The target is a PBP domain-containing protein from Alteromonadaceae.

Target sequence: MSRALFLVLFTLVCCPVRATDTVINILANETVNTEALSPAQVRLIFAGRTQFWPNGERVKVFVLPASNPTHTDFCRSVLQIYPYQLERIWQRITYSGQGDAPVIVTSVEDMVAKVAATPGSIGYVNFNGTPPEGTYLLQIGERE

Starting nanobody, numbered sequentially along the chain: EVQLVESGGGLVQAGGSLRLSCVASGINIGSIDLAWYRQPPGNERDWVATIWGDLLYYADSVKGRFTVSRDNAKNTLYLQMNSLEPEDTATYYCWDLNNDIWGQGTLVTVSS

The two are predicted to dock like this:
């Protein structure tokens, strides 16, 4: 007597689960003098390759810890790389002296506070809506 | 090695025009971000204009009078300066934002 009893269990409860799309927005200090960035420019900035804004103000990059899911979402959806690939880029930039690794903040709340307080700074958040005073949301253009 | 060499400075009357050139060597000018700065006599270096990717940025004091452009065939950045005022008197510098390299500068004197 064979009993086939177990493979059917998942077919009856599979409603399509709509994952809530995670919205990642680029957050910039009000001193940052640009309206939109191309996806290529965003990658260069967060890779530590862009040292200066157009007006000569120094770029300062904030990131969340690797353990924060928002960091993973940012890397995958915005940069289109894995977090470990970004880490390797930072290691190479630091070894060559061609730039500095980003500063790691502790949370999305800390990200907002640090970006608001730091001229020339840029980071990311997982919310939409009105950004706090002293910041704005940077648009990412369609073209590379 | 990357080098930037400015030229085209000189004496010009107020209301006149002048075109500065910045010739790059050791790098393709189309692949970098470039800016013009100026240092008035006895003063700090001030930002003038930038080509940043495909975008053009100007200081408020020069908007509508100055135009930045580049010629990739000549590997040259230009600053066209029109309606010059005595306050535009300065040494003008070209700056490579990606490599943090400056030119030697070219003097512009605007007489009233």
């Amino acid at each position: 007597m064979s009993r086939a009893l177990f493979l059917v269990l998942f077919t009856l409860v599979c409603c399509p689960v709509r994952a809530t799309d995670t919205v990642i927005n680029i957050l910039a200090n009000e001193t940052v003098n640009t309206e939109a960035l191309s996806p290529a420019q965003v990658r260069l900035i967060f890779a530590g390759r862009t040292q200066f804004w157009p007006n000569g103000e120094r770029v300062k990059v904030f990131v969340l810890p690797a353990s924060n899911p928002t960091h993973t979402d940012f890397c995958r959806s915005v940069l289109q790389i894995y977090p470990y690939q970004l880490e390797r880029i930072w290691q190479r930039i630091t070894y060559s002296g061609q730039g500095d690794a980003p500063v790691i903040v502790t949370s999305v709340e800390d990200m907002v506070a640090k970006v608001a307080a730091t001229p020339g700074s840029i980071g990311y958040v997982n919310f939409n809506g009105t950004p706090p005073e002293g910041t704005y949301l940077l648009q990412i253009g369609e073209r590379e | 090695e990357v080098q930037l060499v400015e030229s085209g400075g000189g004496l010009v009357q107020a209301g006149g025009s002048l075109r500065l050139s910045c010739v790059a060597s050791g790098i393709n000018i189309g692949s970098i971000d470039l800016a013009w700065y100026r240092q008035p006599p006895g003063n700090e270096r001030d930002w003038v204009a930038t080509i940043w990717g495909d975008l053009l940025y100007y200081a408020d004091s020069v908007k509508g009078r100055f135009t930045v452009s580049r010629d990739n065939a000549k590997n040259t950045l230009y600053l066209q300066m029109n309606s010059l005022e005595p306050e535009d008197t300065a040494t003008y510098y070209c700056w490579d934002l990606n490599n943090d390299i400056w030119g030697q500068g070219t003097l512009v004197t605007v007489s009233s």

All structures here are computed, so every effect on binding is a prediction and not a measurement.

The first step combines Tyr57Arg in the binder's CDR2 with Trp95Phe and Leu97Phe in CDR3. Tyr57 lies against the target's Thr34 and Pro54, Trp95 against its Phe52 and Gly56, and Leu97 against that same Phe52. The variant ranks lower, and the starting design remains the parent sequence. It has no reliable placement on the target, so its contacts cannot be read. Adding a charge and reshaping two hydrophobic side chains may spoil a close fit, but no single swap can be blamed.

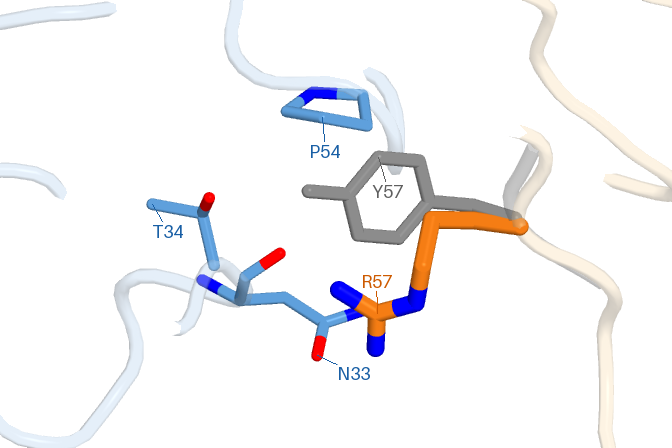
Tyr57Arg is laid onto the earlier pose near target Asn33, Thr34 and Pro54, with the old side chain gray, the new one orange and target residues blue. Each close-up shows one of several predicted models, with close polar atoms joined by dashes; some don't hold up in repeat predictions, and the text doesn't count them.

The next step is Trp52Phe in CDR2. The binder's Trp52 sits among target Leu37, Gln41, Ile45, Thr50, Trp53 and Pro54, and hydrogen-bonds to the backbone of target Phe52. Predicted affinity falls, and the swap is dropped. The model settles on no dependable binding mode. Phenylalanine is smaller and lacks the indole NH, so it probably fills this site less well while giving up the hydrogen bond.

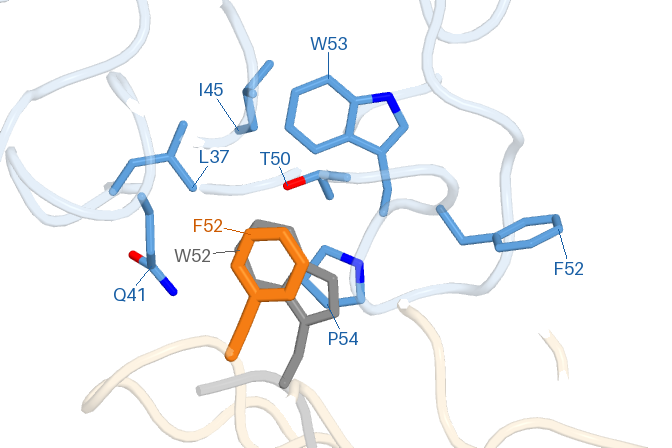
Trp52Phe is shown with target Leu37, Gln41, Ile45, Thr50, Phe52, Trp53 and Pro54.

Asp33Asn changes a CDR1 residue that has no consistent contact with the target. This design ranks higher and becomes the parent sequence. The binder's new Asn33 only grazes target Thr50, which hardly explains the gain. A neutral amide may be easier than a carboxylate to shield from water at the edge of the interface.

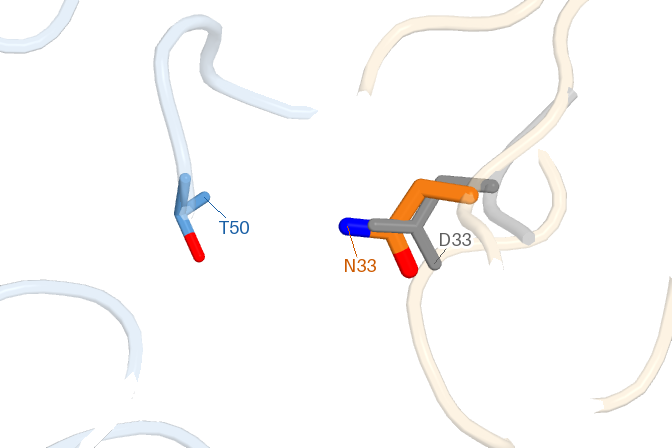
Asp33Asn is shown beside target Thr50.

Trp52Asn replaces the indole that, in this parent, contacts target Leu37, Gln41, Thr50, Trp53 and Pro54 and bonds to the target's Phe52 backbone. The predicted effect is strongly negative, so Trp52 stays. No trustworthy pose emerges. Asparagine can donate a hydrogen bond but offers little nonpolar surface, which suggests that a donor alone cannot stand in for the large ring.

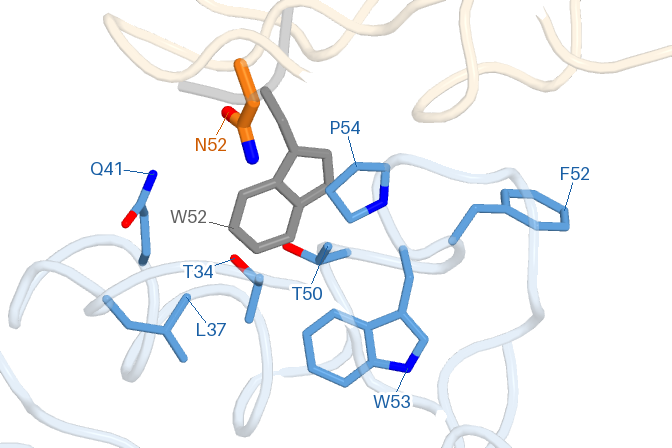
Trp52Asn is laid onto the earlier pose among target Thr34, Leu37, Gln41, Thr50, Phe52, Trp53 and Pro54.

In CDR3, Asp100Ile alters a residue that rests against the target's Phe52. The swap is predicted to be harmful and is not kept. The variant's position on the target is uncertain, leaving the cause open. Isoleucine might seem a natural partner for an aromatic ring, but its branched side chain could disturb a loop shape that aspartate supports.

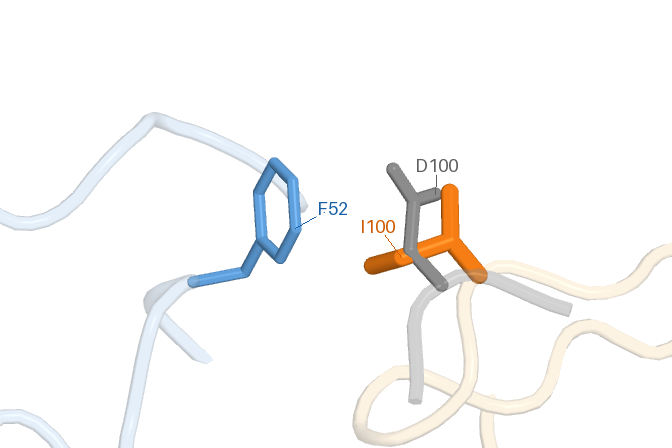
Asp100Ile is shown next to target Phe52.

Ser31Leu in CDR1 comes together with Gly53Ala in CDR2. Ser31 makes no lasting target contact, and Gly53 just brushes target Gln41. Predicted affinity rises, and both swaps enter the parent sequence. Ala53 now sits firmly against Gln41, and the binder's Leu55 gains a contact with target Glu35, while Leu31 has no regular partner. The added methyl group plausibly fills a small gap and steadies CDR2, although the two swaps are not tested separately.

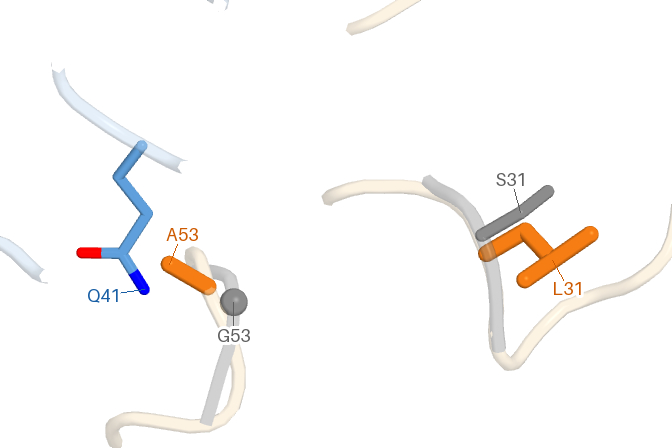
Gly53Ala and Ser31Leu are shown with target Gln41.

The following step pairs Asp54Gly with Leu55Lys, both in CDR2. Asp54 has no stable partner on the target, whereas Leu55 leans on target Glu35. The pair is predicted to be helpful and is carried forward. Lys55 forms a hydrogen bond to the backbone of target Ala36, and Gly54 makes no persistent contact. Removing an acid and adding a base probably suits the neighborhood of Glu35, and glycine may ease the turn, but the credit belongs to the pair.

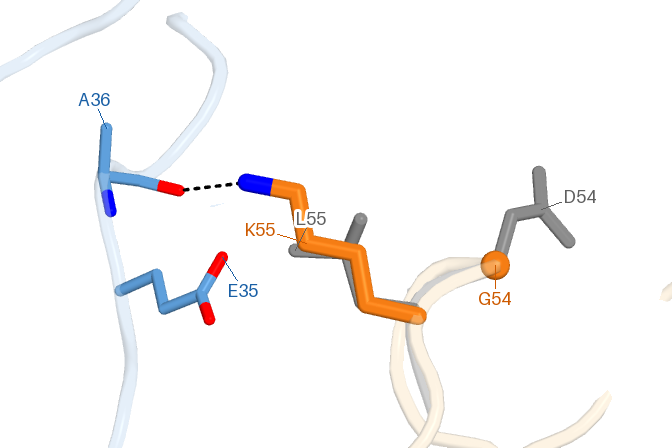
Leu55Lys and Asp54Gly are shown near target Glu35 and Ala36.

Trp52Phe is now tried on this updated parent, where the tryptophan touches target Thr34, Leu37, Thr50, Trp53 and Pro54 and retains its bond to the target's Phe52 backbone. The design ranks far lower and is set aside. It cannot be placed with confidence. The CDR1 and CDR2 changes made so far apparently do not compensate for the smaller ring and missing donor.

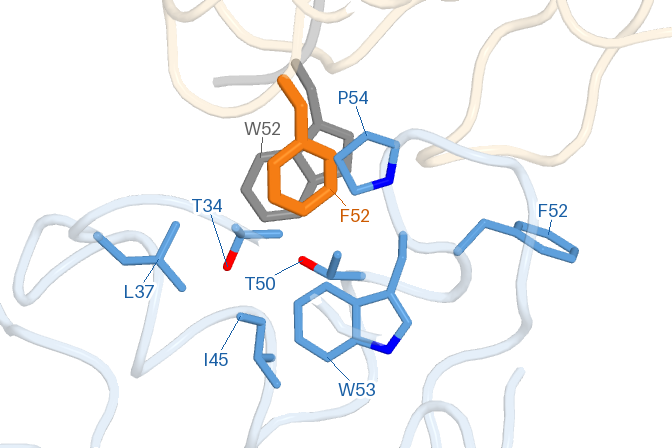
Trp52Phe is shown with target Thr34, Leu37, Ile45, Thr50, Phe52, Trp53 and Pro54.

Another step joins Trp52Phe to Asn28Asp in CDR1. Asn28 does not regularly reach the target, and Trp52 holds the contacts just described. Predicted affinity falls sharply, leaving the parent unchanged. This time there is a pose to inspect: the binder's Phe52 still meets target Leu37, Thr50, Trp53 and Pro54, but loses Thr34 and the backbone hydrogen bond. Asp28 gains no partner, so the losses at position 52 are the likelier cause.

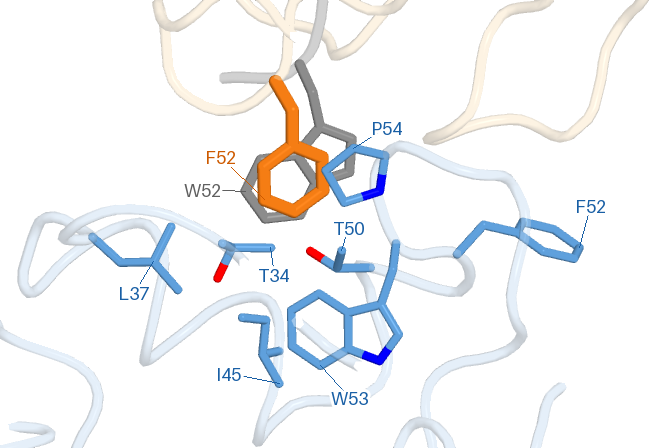
Trp52Phe is drawn among target Thr34, Leu37, Ile45, Thr50, Phe52, Trp53 and Pro54.

Trp52Phe is next combined with Asn99Ser in CDR3. Asn99 lacks a consistent target contact, while Trp52 occupies its site beside target Trp53 and Pro54. The combination is predicted to be very harmful, and neither swap is retained. The model gives no reliable arrangement for the complex. On this parent, shortening residue 99 does not appear to offset the loss of the indole.

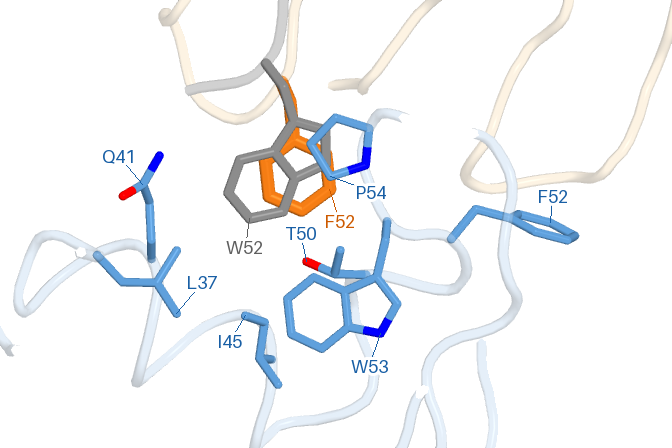
Trp52Phe is shown with target Leu37, Gln41, Ile45, Thr50, Phe52, Trp53 and Pro54.

Trp52Phe with Ala53Gly changes adjacent CDR2 residues, the tryptophan that spans target Leu37 to Pro54 and the alanine that presses against target Gln41. The predicted effect is heavily negative, and the parent stands. The binder's Phe52 keeps only target Thr50, Trp53 and Pro54, and Gly53 scarcely reaches Gln41. The binder's Asn98 gains a hydrogen bond to the backbone of target Arg49, but this seems too little to repay the thinner CDR2 contact.

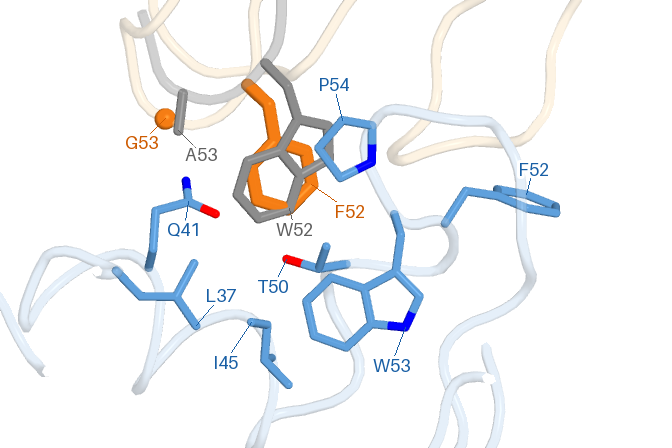
Trp52Phe and Ala53Gly are shown with target Leu37, Gln41, Ile45, Thr50, Phe52, Trp53 and Pro54.

The next step makes Ile32Ala in CDR1 along with Trp52Phe and Asn99Ser. Of the original residues, only Trp52 consistently touches the target, at the patch around Trp53 and Pro54. This variant ranks far below the parent and is discarded. Its pose is too uncertain to interpret. Trimming Ile32 might weaken the binder's own packing, though Trp52Phe alone is enough to produce a large drop.

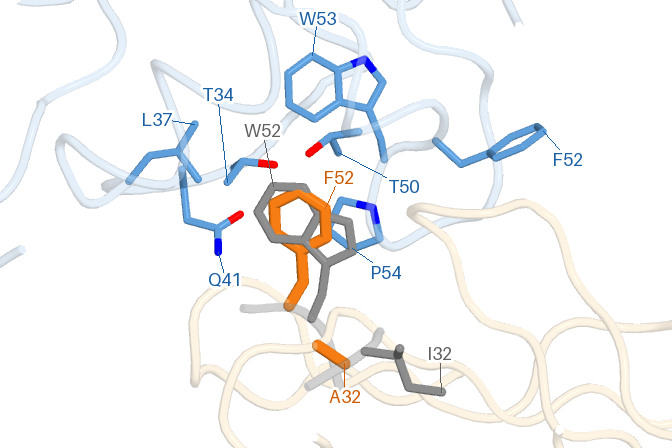
Trp52Phe and Ile32Ala are shown with target Thr34, Leu37, Gln41, Thr50, Phe52, Trp53 and Pro54.

Trp95Phe is then tested by itself, at the CDR3 position that covers target Phe52 and Gly56. Predicted affinity falls steeply, so Trp95 is kept. Phe95 still meets the target's Phe52 but no longer reaches Gly56, and the binder's Tyr57 loses target Thr34. That distant loss suggests the larger ring helps set how the whole nanobody sits.

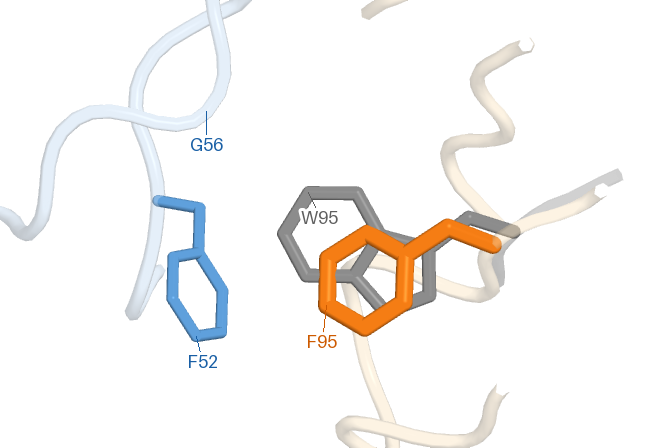
Trp95Phe is shown beside target Phe52 and Gly56.

Ile32Ala and Trp52Phe are also tried as a pair. Ile32 has no regular target partner, and Trp52 has its usual nonpolar contacts and backbone hydrogen bond. The design ranks much lower, and both swaps are dropped. No convincing binding mode appears. The result resembles that of Trp52Phe alone, so it says little about position 32.

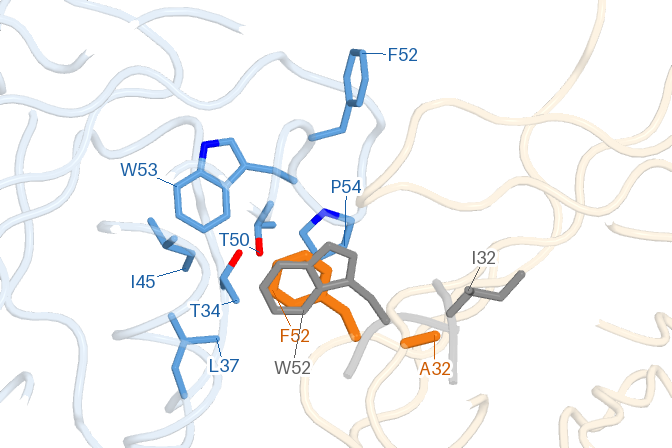
Trp52Phe and Ile32Ala are shown with target Thr34, Leu37, Ile45, Thr50, Phe52, Trp53 and Pro54.

A further step combines Ile29Phe in CDR1 with Trp52Phe and Asn99Ser. Neither Ile29 nor Asn99 consistently contacts the target, while Trp52 touches target Thr34, Leu37, Thr50, Trp53 and Pro54 and bonds to the target's Phe52 backbone. Predicted affinity rises, and all three swaps pass into the parent sequence.

The nanobody shifts on the target. Its Phe52 lies against target Thr50, Trp53 and Pro54, and framework residues Tyr37 and Trp47 lose their hold on target Asn55 and Pro54, respectively. In exchange, the binder's Asn33 hydrogen-bonds to target Gln41, its Leu97 pairs backbone to backbone with target Gln51 and Phe52, and its Ser99 backbone bonds to Gln51. Since Trp52Phe with Asn99Ser ranks far lower on the same parent, Ile29Phe makes the difference in this combination. Phe29 has no steady target contact, so it presumably acts indirectly, perhaps by repacking CDR1 to favor a pose that depends less on the indole.

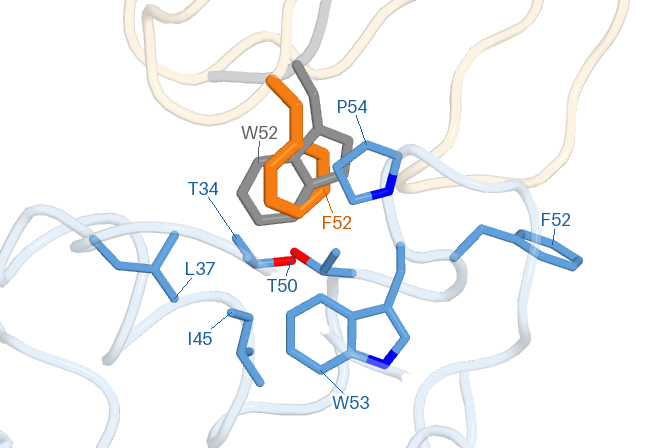
Trp52Phe is shown with target Thr34, Leu37, Ile45, Thr50, Phe52, Trp53 and Pro54.

On this new parent, Tyr57Val is paired with Ser99Pro. Tyr57 rests on target Pro54, and the Ser99 backbone hydrogen-bonds to target Gln51. The predicted effect is strongly negative, and neither swap is kept. The complex has no well-defined pose. Valine removes a ring suited to stacking on proline, while proline at position 99 restricts the backbone and lacks an amide hydrogen, so either could be responsible.

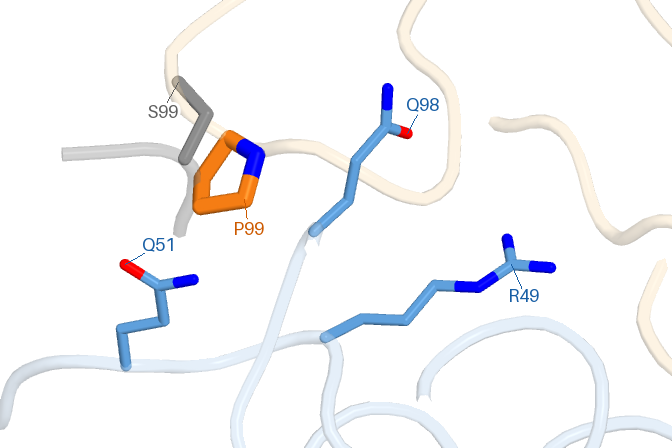
Ser99Pro is shown with target Arg49, Gln51 and Gln98.

The best design overall carries Ile29Phe, Ser31Leu, Asp33Asn, Trp52Phe, Gly53Ala, Asp54Gly, Leu55Lys and Asn99Ser. It ranks far higher than the start, and its interface is predicted with confidence.

Final sequence: EVQLVESGGGLVQAGGSLRLSCVASGINFGLINLAWYRQPPGNERDWVATIFAGKLYYADSVKGRFTVSRDNAKNTLYLQMNSLEPEDTATYYCWDLNSDIWGQGTLVTVSS

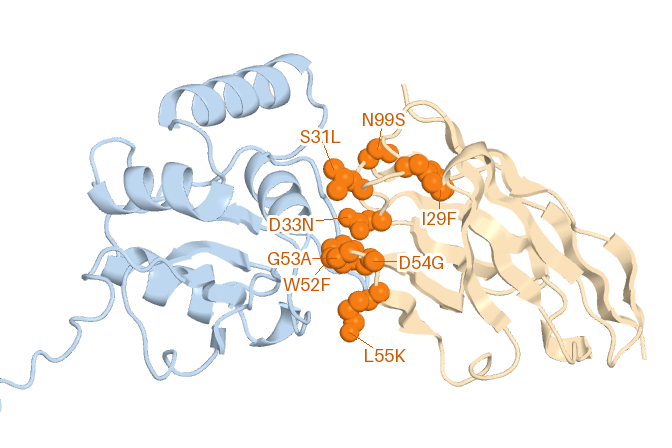
The whole final complex shows the target in pale blue, the binder in pale orange and the side chains that differ from the start as orange spheres.

The predictions favor a binder that covers the target's loop from Thr50 to Pro54 with aromatic side chains and hydrogen-bonds to its backbone. Target Phe52 is met by binder Trp95, Leu97 and Asp100, and target Pro54 by binder Thr50, Phe52 and Tyr57. CDR3 supplies the backbone bonds, through Leu97, Asn98 and Ser99, with Asn98 also bonding to target Thr50. Around this core, the models favor a neutral amide at binder position 33 and alanine at 53 for target Gln41, and lysine at 55 for a salt bridge with target Glu35. Binder Leu31 adds a nonpolar contact with target Ala40.

Binder position 52 appears to need a large aromatic ring: tryptophan in the original pose, with phenylalanine favored only alongside Phe29 and Ser99. The predictions argue against asparagine at 52, shrinking Trp95 and placing isoleucine at 100. Replacing Tyr57 or putting proline at 99 also looks risky, although those swaps are tested only in combinations.